Student: The target is the viral histone-like protein of African swine fever virus.

Target sequence: MSTKKKPTITKQELYSLVAADTQLNKALIERIFTSQQKIIQNALKHNQEVIIPPGIKFTVVTVKAKPARQGHNPATGEPIQIKAKPEHKAVKIRALKPVHDMLN

Starting minibinder: MDEYQKALLEIEAQGDKEYEYYQKLYEKEVDAIYDRWEKNGIKDESEIPKVAERLFEEAVQAAIKNYLNFLATLMKIFLKNIQ

Tutor: All structures and effects on binding here are a model's predictions, not measurements.

Student: Which direction does affinity move with the binder swap Lys76 to Arg?

Tutor: Nowhere; predicted affinity stays put. On the binder's second helix, arginine keeps the contact with target Ile9 and adds a salt bridge to target Glu13, but binder Leu71 loses target Leu14. Lysine stays.

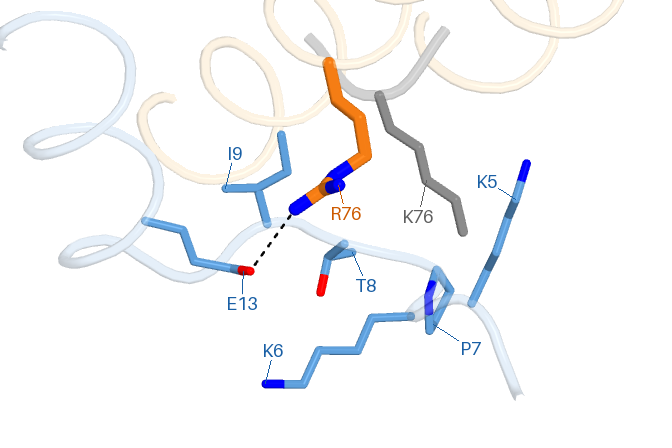
Lys76 to Arg, with the old side chain gray, the new one orange, and target residues, including Ile9 and Glu13, blue. Throughout, dashed lines are the polar contacts of just the one model drawn; the text counts only contacts that most of the models share.

Student: Would ordering Glu27 to Asp give me a better binder?

Tutor: No, an equivalent one is predicted. Either acid reaches from the first helix to pair with target Lys66 and touch Lys85, so length seems unimportant. The starting design stands.

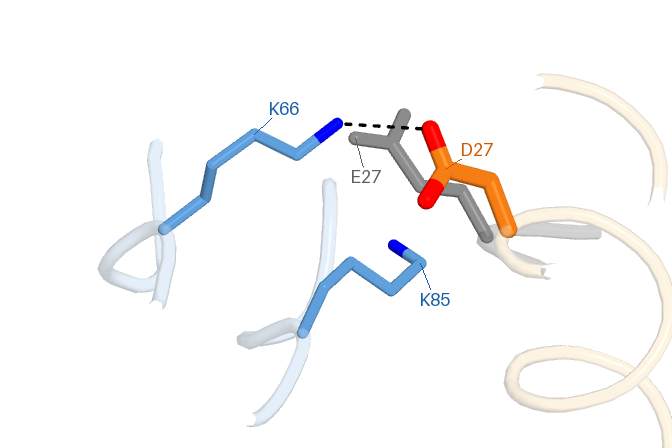
Glu27 to Asp, with target Lys66 and Lys85.

Student: Would Asn66 to Phe disrupt binding?

Tutor: No, modelled binding looks undisturbed. Like asparagine, the ring only grazes target Ile93, apparently finding little surface to bury. The swap is dropped.

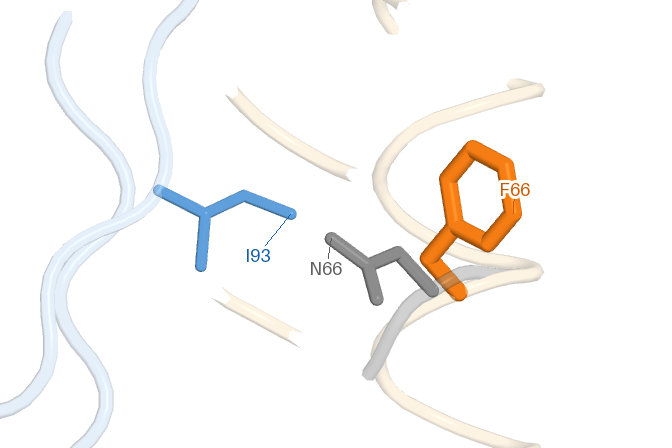
Asn66 to Phe, with target Ile93.

Student: Evaluate Glu18 to Asp with Val60 to Ile: better, worse or equivalent?

Tutor: Better, by prediction, making this the best design so far. Neither acid at binder position 18 holds a target contact. Binder Ile60 still meets target Gln41 and Leu44, while target Val91 now touches binder Phe56 instead. The larger side chain may fill this patch more snugly, but neither swap is tested alone.

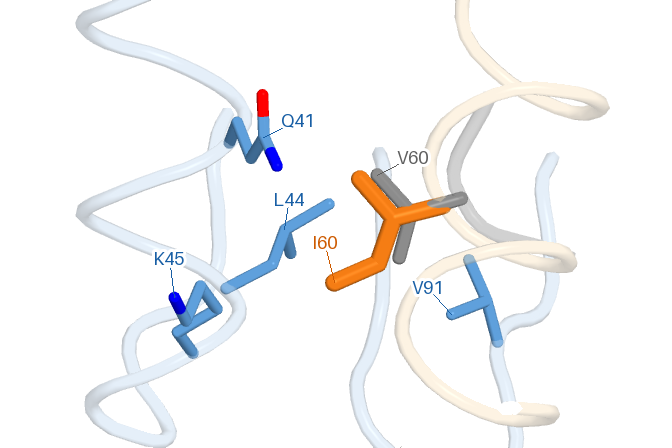
Val60 to Ile, with target Gln41, Leu44 and Val91.

Student: What do Leu8 to Lys and Gln23 to Met do to binding?

Tutor: They weaken predicted binding and are dropped. Binder Leu8 rests against target Val99, His100 and Leu103; lysine leaves the latter two, touching target Ala95 and hydrogen bonding to the backbone of Leu96 and Lys97. Methionine trades a hydrogen bond to target His88 for contact with Val63. Either that loss or a charge in a greasy patch could be responsible.

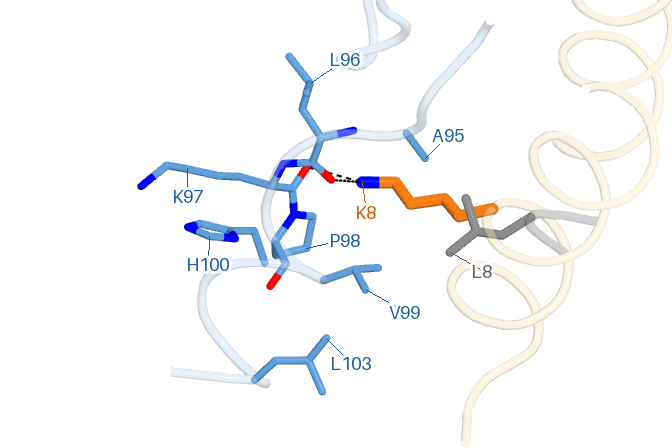
Leu8 to Lys, with target Ala95 through His100 and Leu103.

Student: Which way does affinity move with Asp2 to Ser, Ile11 to Phe and Glu27 to Asp?

Tutor: It is predicted to stay level, so none is kept. Binder Phe11 retains target Ile56 and Ile93 and adds Ala95, but binder Glu12 loses its hydrogen bond to that alanine's backbone. Binder Ser2 merely brushes target Leu103, and the new aspartate preserves glutamate's contacts.

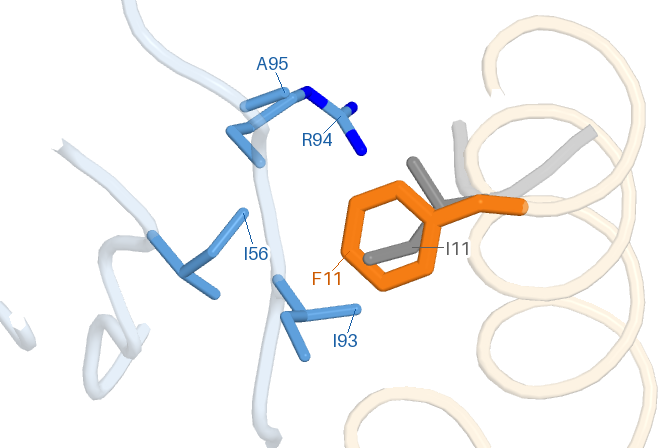
Ile11 to Phe, with target Ile56, Ile93 and Ala95.

Student: Would ordering Ile82 to Lys improve on what I have?

Tutor: Yes, a better binder is predicted, and it becomes the best design so far. Isoleucine, near the second helix's end, has no lasting partner, whereas lysine forms a salt bridge with target Asp21. Complementary charge plausibly explains the gain.

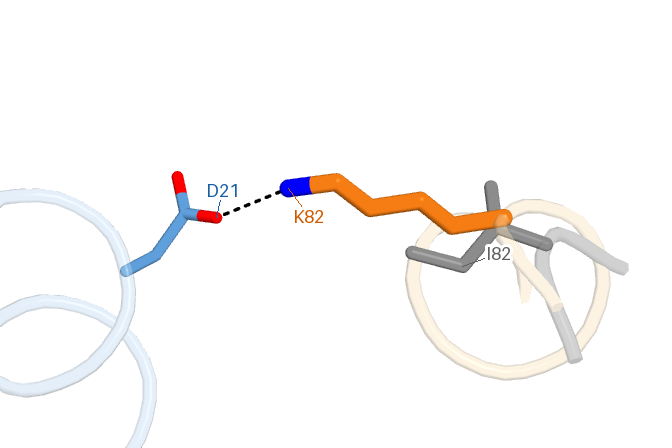
Ile82 to Lys, with target Asp21.

Student: Would Tyr4 to Leu disrupt binding?

Tutor: No, computed binding is undisturbed. Leucine keeps tyrosine's contact with target Leu103 and also reaches Met102, suggesting that nonpolar surface suffices without a ring. Tyrosine stays.

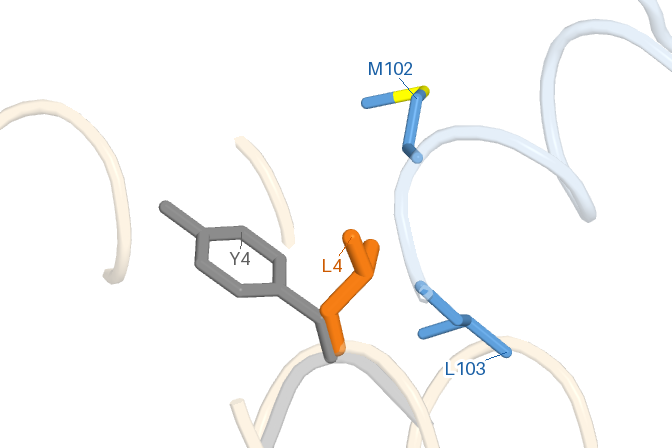
Tyr4 to Leu, with target Met102 and Leu103.

Student: Evaluate Gln23 to Val, Glu27 to Asp and Leu71 to Ile together.

Tutor: Equivalent in the model, and not adopted. Binder Ile71 still touches target Leu14, and binder Asp27 still pairs with target Lys66. Valine gives up the hydrogen bond to target His88, so that bond looks dispensable, pointing suspicion toward Leu8 to Lys in the earlier decline.

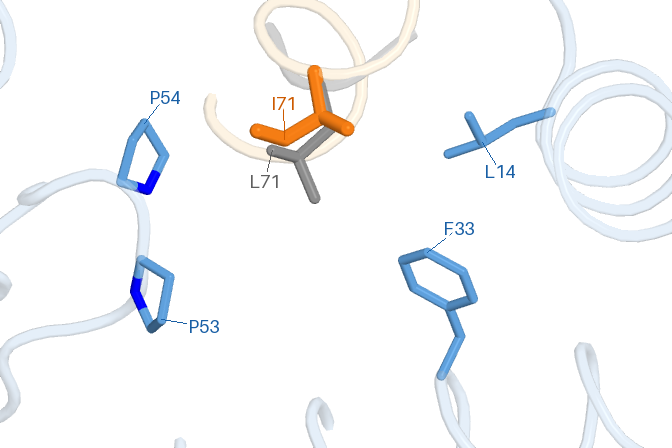
Leu71 to Ile, with target Leu14, Phe33, Pro53 and Pro54.

Student: What do Met1 to Asn, Tyr26 to Asn and Lys82 to Arg do?

Tutor: Nothing notable; predicted binding holds steady. Binder Asn1 loosens contact with target Asn104. Binder Asn26 keeps target His88 but loses tyrosine's packing and backbone hydrogen bond at target Pro86. Arginine preserves the positive charge and the bridge to target Asp21. None carries forward.

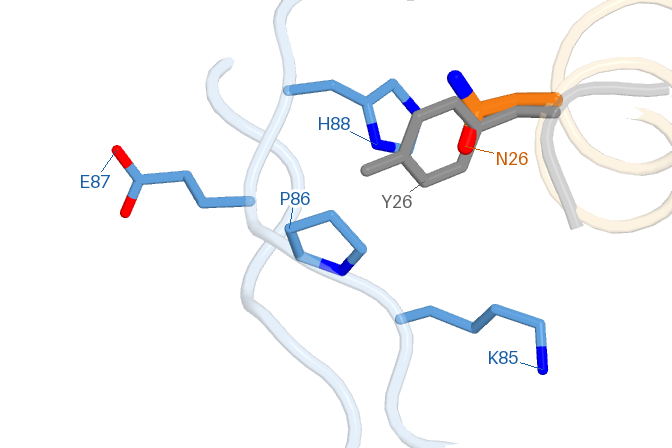
Tyr26 to Asn, with target Lys85 through His88.

Student: Where does affinity go with Tyr34 to Gln?

Tutor: Nowhere, by prediction, so tyrosine remains. Glutamine likewise lies against target Lys83 and hydrogen bonds to the backbone of Ala84. Binder Lys82 loses its bridge to target Asp21 without evident cost, a reason for caution about that earlier explanation.

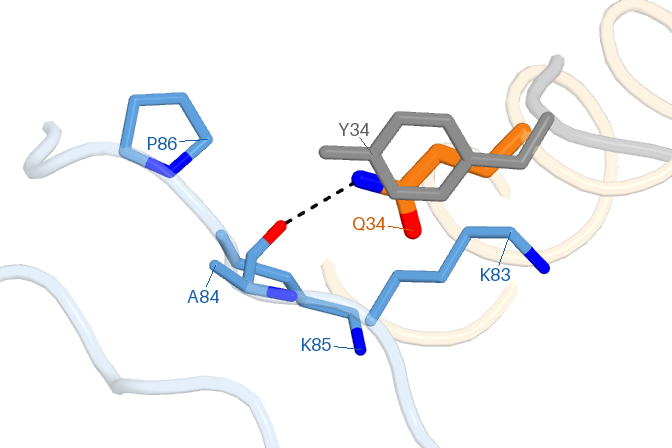
Tyr34 to Gln, with target Lys83 through Pro86.

Student: Would ordering Ile11 to Phe, Ile48 to Tyr and Phe56 to Asp give me a better binder?

Tutor: No, a worse one is predicted, so the variant is dropped. Binder Phe56 nestles among target Leu44, Val60, Lys89, Ala90 and Val91; aspartate keeps only Lys89. Charge in this largely nonpolar pocket is the likeliest cause, though it is not isolated. Binder Phe11 extends its packing, and binder Tyr48 keeps target Pro86 while hydrogen bonding to the backbone of Glu87.

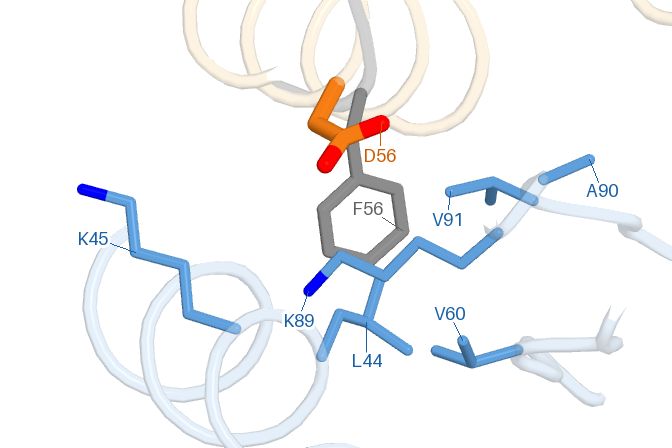
Phe56 to Asp, with target Leu44, Val60 and Lys89 through Val91.

Student: Would Ile11 to Phe, Glu27 to Asp and Phe78 to Tyr disrupt binding?

Tutor: No, modelled binding is about the same, and none is kept. Binder Phe11 adds target Arg94 and Ala95, while binder Asp27 maintains its salt bridge. Binder Phe78 only skims target Asp21, and tyrosine finds no stable partner.

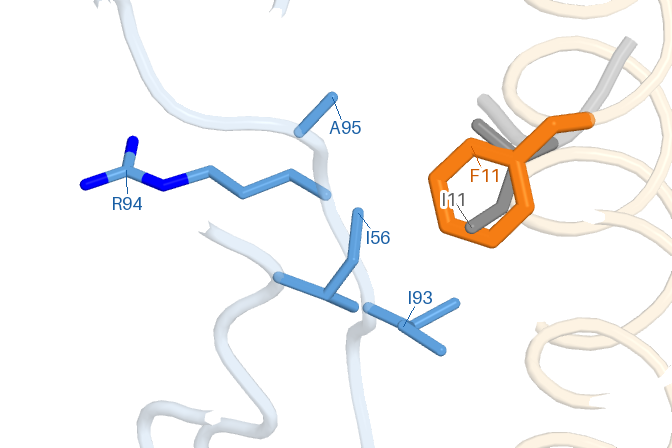
Ile11 to Phe, with target Ile56 and Ile93 through Ala95.

Student: Evaluate Ile11 to Phe, Glu27 to Asp and Lys65 to Asp: better, worse or equivalent?

Tutor: Better, by prediction; all three enter the best design so far. Binder Lys65 has no lasting contact, but aspartate forms a salt bridge with target Lys11. The other swaps repeat their contacts from the previous, neutral variant, so the charge reversal probably supplies the gain.

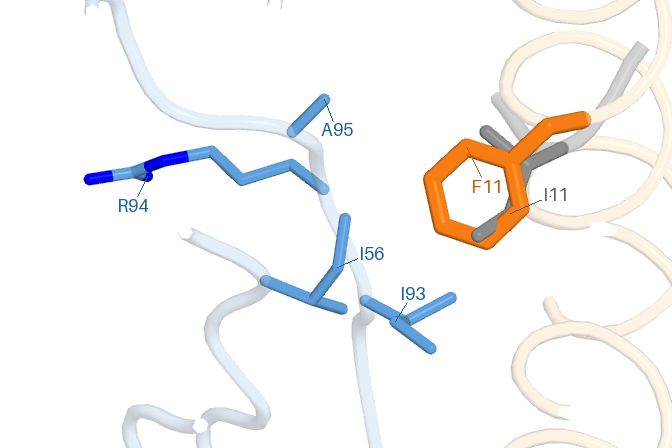
Ile11 to Phe, with target Ile56, Ile93, Arg94 and Ala95.

Student: What do Gln5 to Tyr, Glu12 to Gln and Ala72 to Ser do?

Tutor: Little; computed binding holds steady, and they are set aside. Binder position 5 remains peripheral. Binder Gln12 keeps the hydrogen bond to target His100, which apparently needs no charge. The more polar serine retains target Leu14 but loses Ile9.

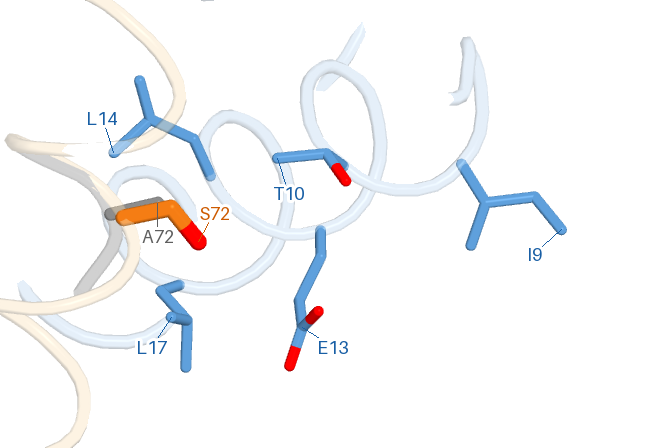
Ala72 to Ser, with target Ile9, Leu14 and Leu17.

Student: Which direction does affinity move with Gly15 to Ala, Leu25 to Lys and Glu38 to Asp?

Tutor: It is expected to stay put, so these are left out. Alanine's methyl firms up a faint contact with target Ile93, binder position 25 stays unengaged, and the shorter acid still pairs with target Lys83.

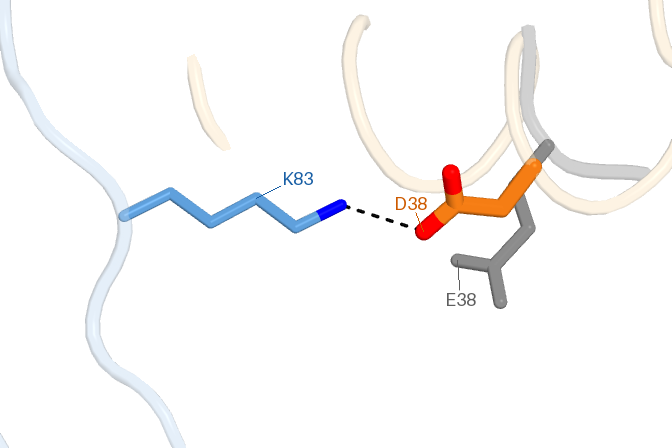
Glu38 to Asp, with target Lys83.

Student: Would ordering Tyr4 to Phe, Tyr19 to Glu and Ile64 to Leu get me a better binder?

Tutor: No, the prediction is equivalent, and none is adopted. Binder position 4 shifts from target Leu103 to Met102. Binder Glu19 loses target Ala90, keeps Lys92 and gains a salt bridge to Arg94. Binder Leu64 holds target Gln37, Ile40 and Phe58 but not Gln41. Salt bridges lost at binder Asp27 and Glu38 may offset the new one.

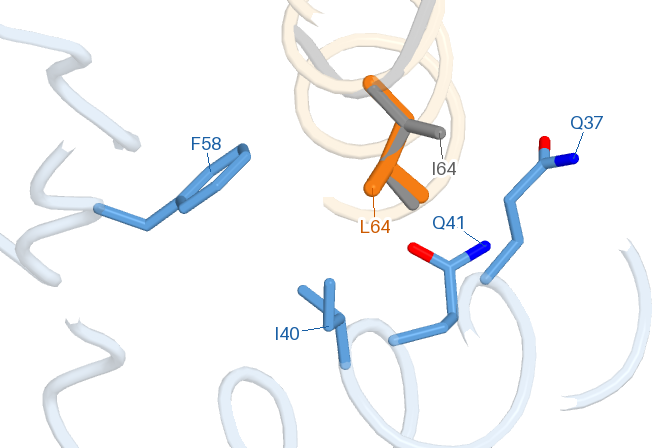
Ile64 to Leu, with target Gln37, Ile40, Gln41 and Phe58.

Student: Which design is best overall?

Tutor: The one combining Ile11 to Phe, Glu18 to Asp, Glu27 to Asp, Val60 to Ile, Lys65 to Asp and Ile82 to Lys. It is predicted to bind far better than the start, with a confidently modelled interface.

Its sequence: MDEYQKALLEFEAQGDKDYEYYQKLYDKEVDAIYDRWEKNGIKDESEIPKVAERLFEEAIQAAIDNYLNFLATLMKIFLKNKQ

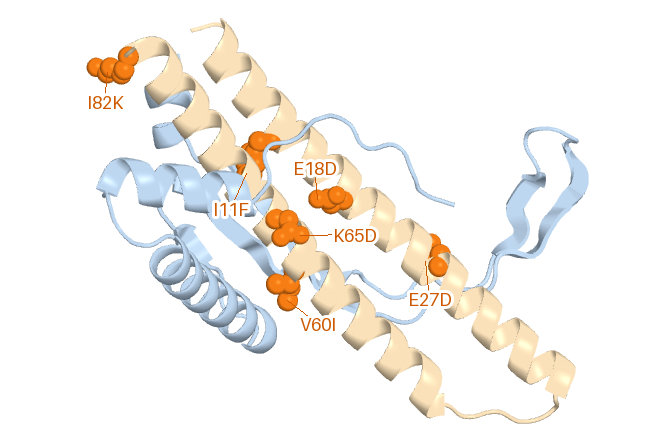
The final complex, with the target pale blue, the binder pale orange and the changed side chains as orange spheres.

Student: What does this target want from a binder?

Tutor: The predictions favor a hydrophobic core. On the second helix, binder Phe56, Ile60, Ile64 and Tyr67 cover a surface including target Leu44, Val91, Ile40 and Phe58. On the first, binder Leu8 meets target Leu103, and isoleucine or phenylalanine at binder position 11 meets target Ile56 and Ile93.

Around that core, they favor complementary charges: acids at binder positions 27, 31, 35 and 38 for target Lys66, Lys85 and Lys83, and binder Asp65 for target Lys11. Lysine or arginine suits binder position 82, although its bridge to target Asp21 is absent from the final model.

They argue against charge at binder positions 8 and 56, though those swaps come only in combinations. Extra contacts alone often leave predicted binding unchanged.